Mutating a minibinder against the bacterial S23 ribosomal protein

The starting design is a helical minibinder of 88 residues that lays its first two helices across a largely helical face of the bacterial S23 ribosomal protein. All structures and outcomes here are computed, and none has been checked by experiment.

Target sequence: MSTIKFHQDLKVYQKSFEVAQQIYELSKAFPKEELYSLADQIRRSSRSVTANVSEAWGKRRHEKSFIARLTDSEGEARETQTWNQFAYACNYSMKSNLTICIISIIK

Starting design: MKELKAMLRAIFAVGIPLMMNGEYAPEDFLEDVRMVVEYFIAEEDFSDDEISDLEDLIDDIEATLAAHPNFTEETAEELEDALEKLLN

Co-folded model of the target and the binder:
């Protein structure tokens, strides 16, 4: 089995990818004036969670790069939570089960 | 060991919010942790003490999930505490 794609076997990777797709679909309902602001931001940050894990794995033999990209992935997850809170406060998101809990990451 | 700890930190940071939101099964979280630990043990020459610490982490996760059939903030705090024991 190739180790190049090991991270793709992790369920957490697969679920973060699925959540980013759900965010894309839900953000289509955002008002037109949010297209290049909140919608753009939440789409970018949610996709970056998964992308940074992939990039980290590709750079795993370079310790500083590996750790830096995983740290970036963590930061993007927290950023996505903040954007989701704004979307919820504005009544844009209609599905509560896509609300990411903010307490455990912030600690 | 630094790489493994960074990977575990990422899995917890991404995975715990997903579990809180019902998007990620706690059983899958435990398996992901096992897979990552087993991968790095096979790739690196860890000491017996390091392996024992990793096994303790897995045992702590398993016990925490068994004690909390519903995933709550309390569950998340206990998982974070288990990770902190390994990181420190």
């Amino acid at each position: 089995m190739s180790t190049i794609k090991f991270h793709q076997d992790l369920k957490v990777y697969q679920k973060s990818f699925e959540v980013a797709q759900q965010i894309y679909e839900l953000s289509k309902a955002f008002p037109k004036e949010e297209l290049y602001s909140l919608a753009d931001q939440i789409r970018r940050s949610s996709r970056s969670v998964t992308a940074n894990v992939s990039e980290a794995w590709g750079k795993r033999r370079h310790e500083k790069s590996f750790i830096a990209r995983l740290t970036d992935s963590e930061g993007e997850a927290r950023e996505t939570q903040t954007w989701n809170q704004f979307a919820y406060a504005c009544n844009y998101s209609m599905k509560s089960n896509l609300t990411i809990c903010i307490i455990s990451i912030i600690k | 060991m630094k790489e493994l700890k960074a990977m575990l930190r990422a899995i917890f940071a991404v995975g715990i919010p997903l579990m809180m939101n019902g998007e990620y099964a706690p059983e899958d979280f435990l398996e992901d942790v096992r897979m990552v630990v087993e991968y790095f043990i096979a790739e690196e020459d860890f000491s017996d003490d390091e392996i024992s610490d990793l096994e303790d982490l897995i045992d702590d996760i398993e016990a925490t999930l068994a004690a909390h059939p519903n995933f709550t903030e309390e569950t998340a705090e206990e998982l974070e505490d288990a990770l902190e024991k390994l990181l420190n």

Helix 1 of the binder sets A6, M7 and A10 against the patch formed by target F66, I67 and L70, while V14 and L18 lie further along, by target V12 and V19 respectively. The following loop contributes E23 and Y24. From helix 2, D32 hydrogen bonds to the target backbone, and M35, V36 and Y39 gather around target F6. Residues belong to the binder unless marked as the target's. Each step mutates the running best, which at first is the starting design.

Problem 1. What does D32E, lengthening an acidic side chain in helix 2 by one carbon, do to the design?

Solution. It is predicted to impair binding and is dropped. D32 hydrogen bonds to the backbone of target K11 and V12, whereas the variant cannot be placed reliably. Since the charge is unchanged, the likely difficulty is reach.

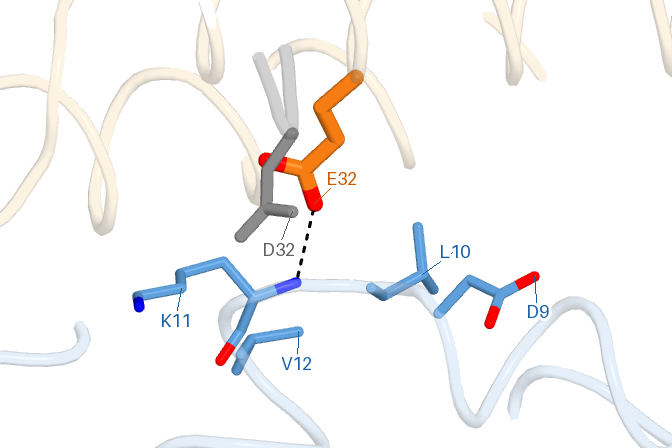
D32E beside target D9, L10, K11 and V12, with the old side chain gray, the new one orange and target residues blue. Here and below, any dashes link polar atoms that lie close in one sampled model; a bond that most other predictions lack is treated as absent in the text.

Problem 2. How does A6R, a long, positively charged side chain early in helix 1, fare?

Solution. It is computed to be highly unfavorable, so alanine stays. A6 rests against target I67, and with arginine no dependable binding arrangement emerges. This greasy spot probably offers little room for a bulky, charged group.

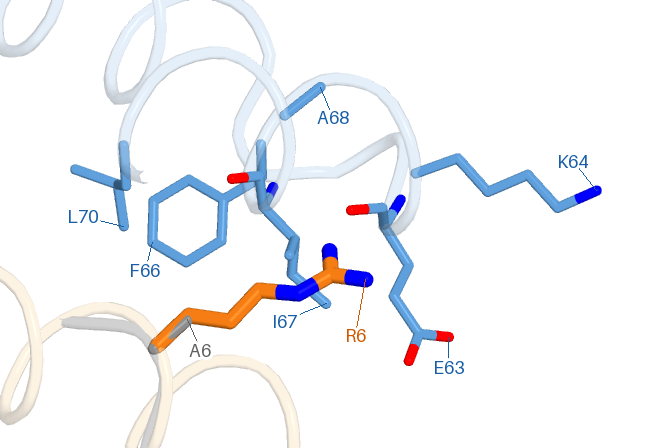
A6R laid onto the earlier design's pose, near target E63, F66, I67 and L70.

Problem 3. Y39T trades an aromatic ring in helix 2 for a short side chain that also bears a hydroxyl. What follows?

Solution. The predicted effect is negative, and tyrosine is retained. Y39 touches target T3, F6 and W57, a spread that threonine is presumably too short to cover, although the variant's placement is too uncertain to show this.

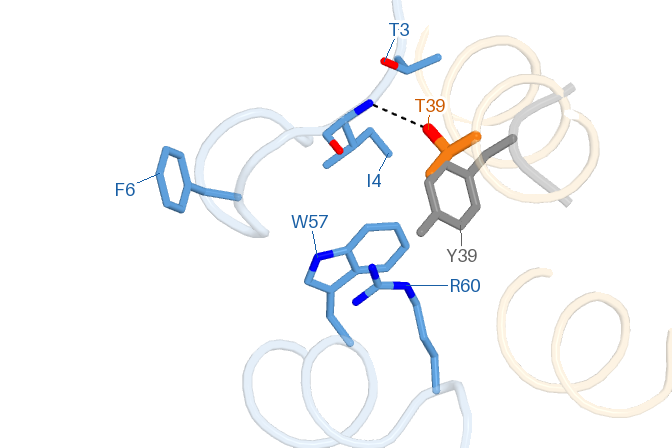
Y39T with target T3, F6, W57 and R60.

Problem 4. What should we expect from L18P, late in helix 1?

Solution. The modelled interaction gets much weaker, and the mutation is discarded. L18 lies against target K15 and V19, and the proline variant finds no convincing fit. Proline has less reach and lacks the backbone NH that a helix uses, so both packing and helix shape may suffer.

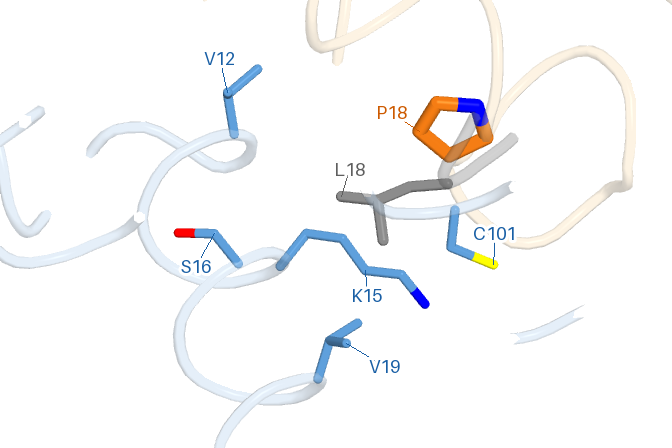
L18P with target K15, S16 and V19.

Problem 5. What if A6E puts a negative charge into helix 1?

Solution. This is predicted to be very harmful, leaving the starting design as the running best. Alanine's contact with target I67 again gives way to an unreliable pose. That both charges fare badly points to size or polarity more than to sign.

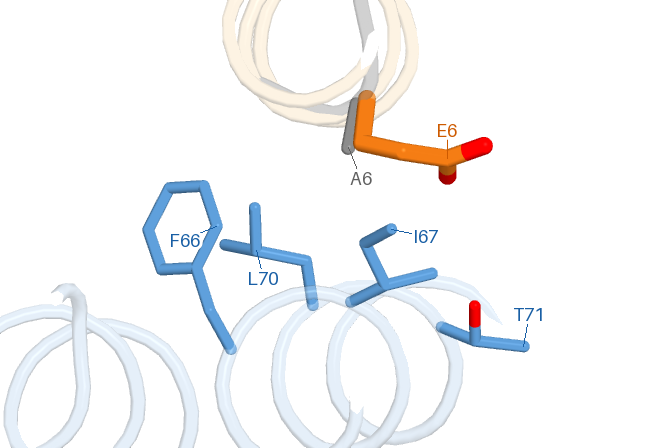
A6E laid onto the earlier design's pose, near target F66, I67, L70 and T71.

Problem 6. E3A/V14I removes a charge and enlarges a branched side chain, both in helix 1. What is the net result?

Solution. The pair is predicted to improve binding greatly and becomes the running best. E3 sat close to target E63, acid beside acid, and A3 avoids that pairing while still touching target F66. I14 keeps valine's partners, target V12 and V49, and elsewhere N21 stops packing against target T99. Less repulsion and fuller hydrophobic packing are both plausible, but the credit cannot be divided.

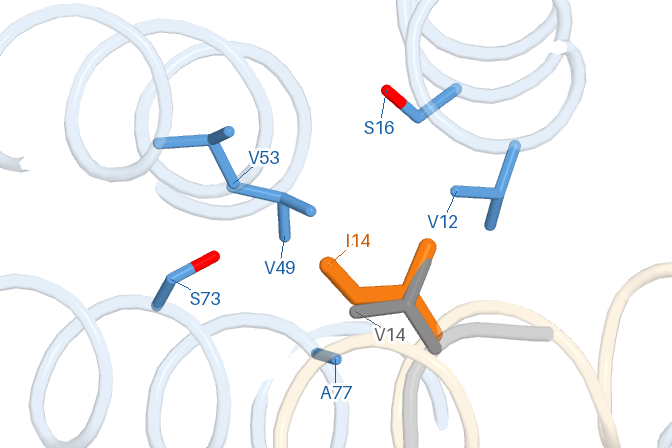
V14I with target V12, V49, V53 and A77.

Problem 7. Can D32Q, a longer and neutral amide, stand in for the aspartate in helix 2?

Solution. The swap is computed to be strongly unfavorable and is not kept. Aspartate holds the backbone of target K11 and V12, while the glutamine variant has no trustworthy placement. A short carboxylate is well suited to accepting hydrogen bonds from backbone NH groups, and glutamine changes both length and charge.

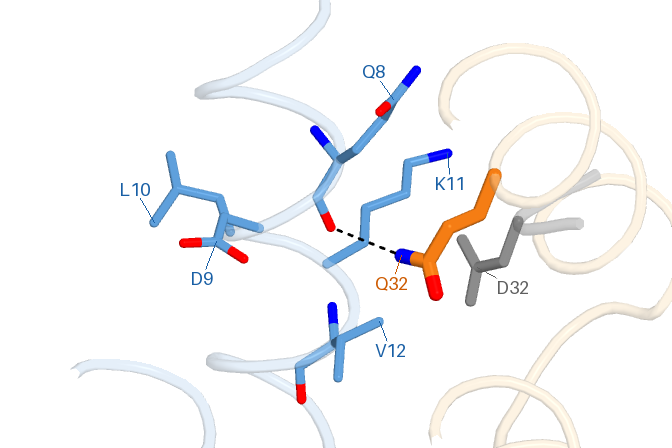
D32Q with target D9, L10, K11 and V12.

Problem 8. How does D32E behave now that A3 and I14 are in place?

Solution. The predicted effect is strongly negative, so D32 remains. Glutamate bonds to the backbone of target K11 but loses target V12, and the binder shifts. M7 reaches target L10 and Y39 bonds to target R60, yet A6, A10 and A13 leave target I67, L70 and E74. The extra carbon seems to pry helix 1 from its seat.

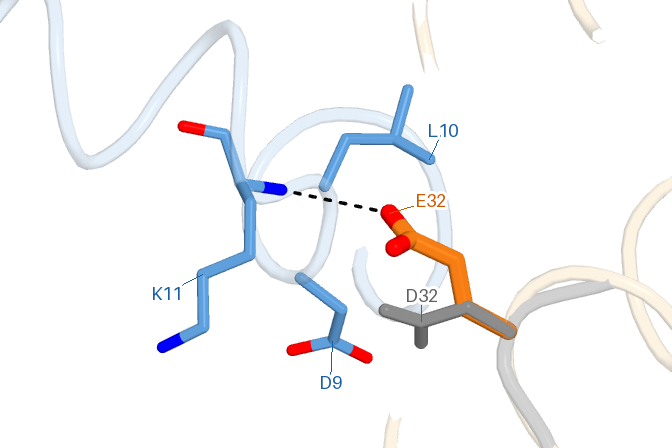
D32E with the old binder laid onto the new pose, beside target D9, L10 and K11.

Problem 9. I11F places an aromatic ring midway along helix 1. Which way does it go?

Solution. It is predicted to impair binding severely and is set aside. F11 keeps isoleucine's contact with target V12 and adds target L10, while M7 picks up target W57. These gains do not explain the result, and they show that more contacts need not mean a better fit.

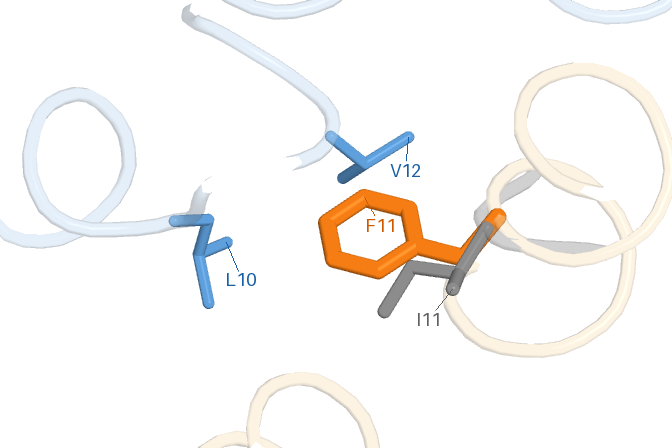
I11F with target L10 and V12.

Problem 10. What happens when I14W brings the largest side chain into helix 1?

Solution. The modelled interaction becomes far weaker, and isoleucine stays. Tryptophan still touches target V12 but meets target V53 in place of V49. Although N21 and Y39 gain hydrogen bonds to target T99 and R60, M7 loses target L70 and E23 loses target V19 and Q22. The ring is probably too large to fit without unsettling its surroundings.

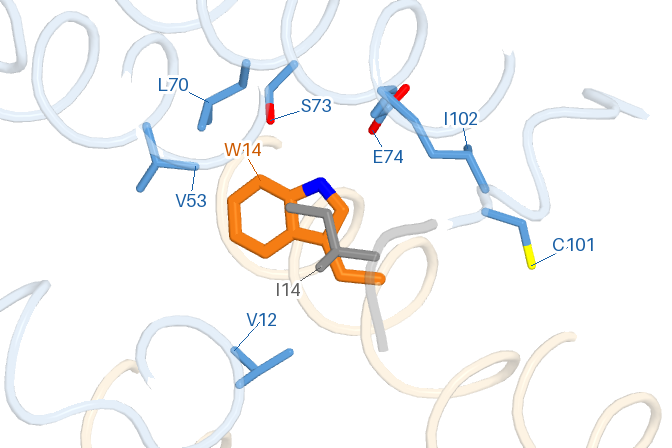
I14W with target V12, V53, L70 and S73.

Problem 11. E23N puts a shorter, neutral side chain in the loop after helix 1. Does it matter?

Solution. It is computed to be favorable and joins the running best. N23 stays against target V19 and gives up the hydrogen bond that E23 made to target Q22, while L18 gains target S16. Perhaps a neutral group is easier to hold beside a hydrophobic valine, although the contacts alone do not settle it.

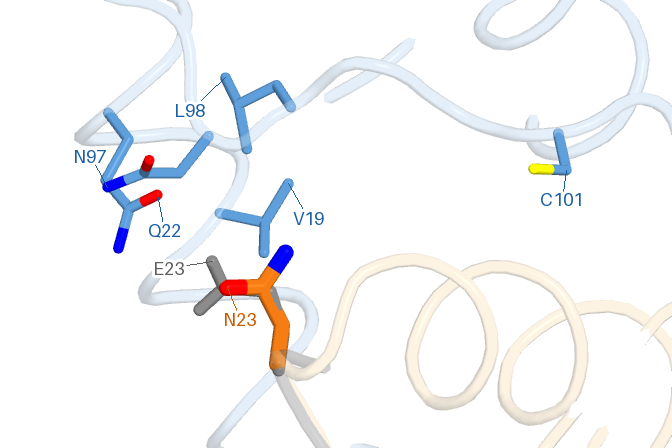
E23N with target V19, Q22, N97 and L98.

Problem 12. With N23 in the loop, what does D32E do in helix 2?

Solution. It is predicted to be very harmful and is rejected. This time glutamate keeps the backbone bonds to target K11 and V12, but it leaves target L10. Other contacts rearrange: V36 gains target I4, for example, while Y24 loses target V12 and M35 loses target F6. Making the same bonds with a longer side chain apparently disturbs the nearby packing.

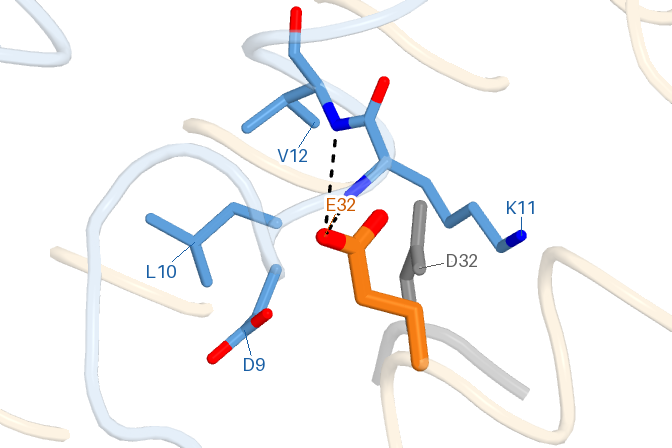
D32E with target D9, L10, K11 and V12.

Problem 13. Y24F/E80T removes a hydroxyl in the loop and an acid in helix 4. How do they fare together?

Solution. The modelled interaction gets weaker, and neither is carried forward. F24 touches target K11, V12 and K15 just as tyrosine did, whereas T80 loses glutamate's contact with target K107. Either that loss or the missing hydroxyl could be responsible.

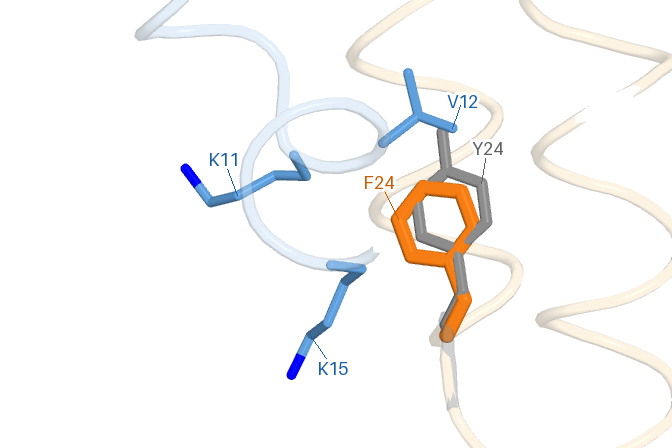
Y24F with target K11, V12 and K15.

Problem 14. What comes of I16L, which moves a side-chain branch in helix 1?

Solution. It is predicted to be harmless but brings no gain, so the running best keeps I16. Neither residue makes lasting contact with the target, which probably explains the indifference.

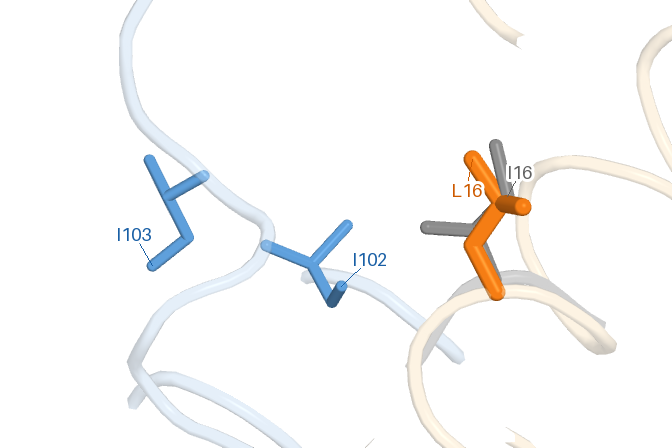
I16L with target I102 and I103.

Problem 15. And E77Y, an aromatic ring for an acid in helix 4?

Solution. Predicted binding is essentially unchanged, and E77 stays. Both side chains only graze target K107, so this position appears peripheral. F40 gains contact with target W57, without evident benefit.

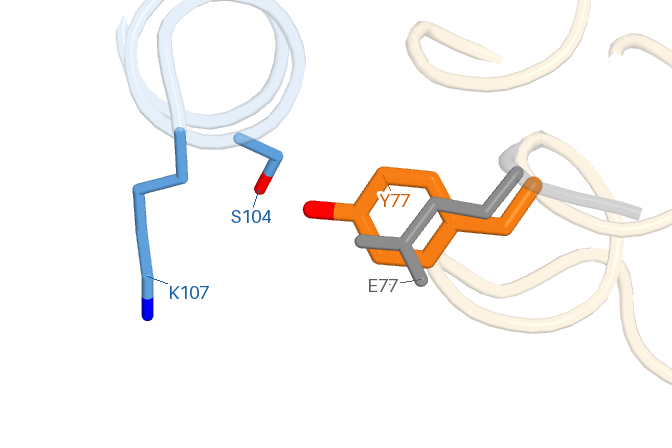
E77Y with target S104 and K107.

Problem 16. A10V adds two methyl groups in the middle of helix 1. What is the effect?

Solution. It is predicted to be helpful and enters the running best. Like alanine, valine sits against target L70. Around it, M7 gains target W57, R9 takes over target E74 from A13, and further off N21 gains target C101 as L18 loses target S16. A little more bulk may let the helix settle more snugly.

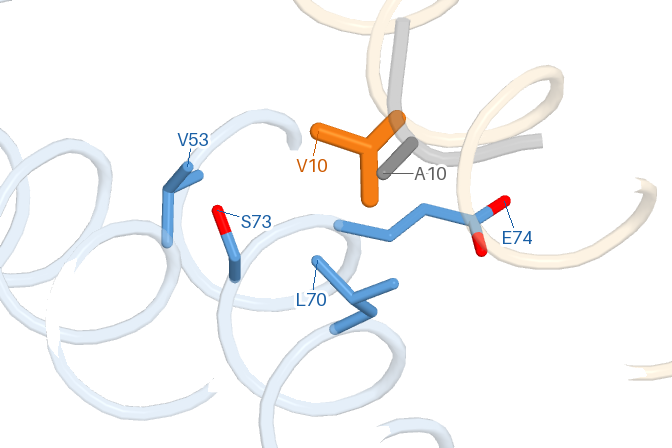
A10V with target V53, L70, S73 and E74.

Problem 17. A3Q/G15F enlarges two small residues in helix 1. How does the design respond?

Solution. The pair is computed to be highly unfavorable and is dropped. Q3 keeps target E63 and F66 and adds a hydrogen bond to the backbone of target R60. G15 scarcely reached target V12, but F15 covers target K11, V12 and K15, while Y24 loses target K11 and V12 and L18 loses target V19. Competition between F15 and Y24 is a reasonable suspicion, though neither mutation is tested alone.

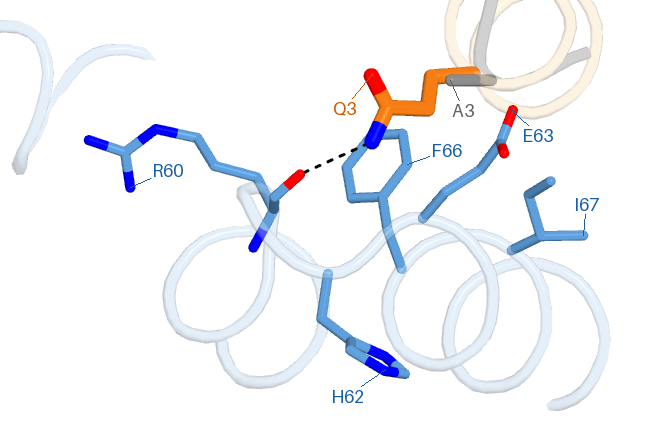
A3Q with target R60, E63, F66 and I67.

Problem 18. What does A6S do by adding a hydroxyl early in helix 1?

Solution. Its predicted effect is negative, so alanine is kept. A6 now touches target I67 and L70, and serine retains only target I67. Together with the arginine and glutamate results, this suggests a site suited to something both small and nonpolar.

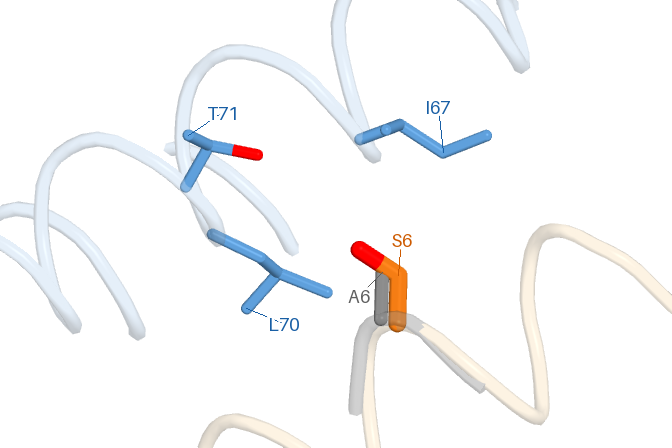
A6S with target I67, L70 and T71.

Problem 19. A3E/V10T restores an acid and swaps a methyl for a hydroxyl in helix 1. Where does the balance fall?

Solution. The predicted effect is neutral, and the running best stands. E3 is again close to the like charge of target E63, but it also forms a salt bridge with target R60, and E44 is no longer near target E63. T10 keeps target L70 and hydrogen bonds to its backbone. Gains and costs may cancel, so an acid at position 3 is not always a predicted liability.

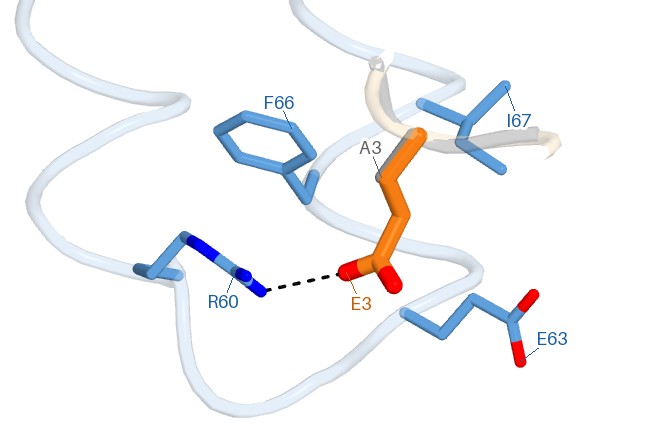
A3E with target R60, E63, F66 and I67.

The overall best is the design from step 16, carrying E3A/A10V/V14I/E23N. It is predicted to bind far better than the starting design, and its interface is modelled with confidence.

Final design: MKALKAMLRVIFAIGIPLMMNGNYAPEDFLEDVRMVVEYFIAEEDFSDDEISDLEDLIDDIEATLAAHPNFTEETAEELEDALEKLLN

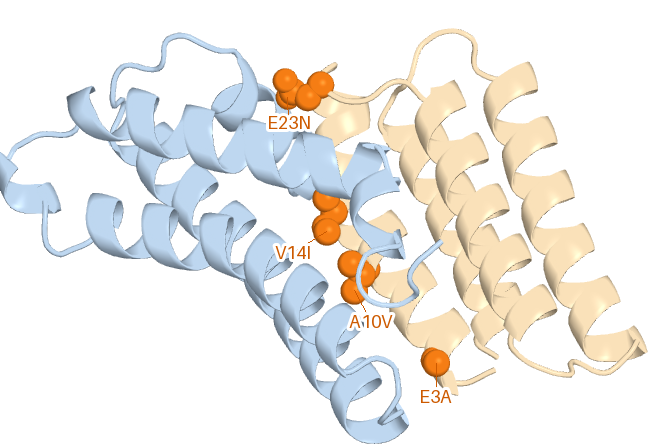
The whole final complex, with the target pale blue, the binder pale orange and side chains that differ from the start as orange spheres.

What does this target want from a binder? Along helix 1, the predictions favor hydrophobic side chains of closely matched size: alanine at 6 against target I67 and L70, a compact branched residue at 10 on target L70, an aliphatic one such as isoleucine at 14 by target V12 and V49, and leucine at 18 by target K15 and V19. Alanine serves at 3, although it is only assessed alongside other changes. In the loop they favor asparagine at 23, with tyrosine retained at 24. In helix 2 they favor aspartate at 32 for the backbone of target K11 and V12, and tyrosine at 39 against target F6 and W57.

The predictions argue against a longer side chain at 32, charge or polarity at 6, large aromatic rings at 11 and 14 and possibly 15, proline at 18, and shrinking 39 to threonine. Positions 16 and 77, which hardly meet the target, offer little in the mutations tried.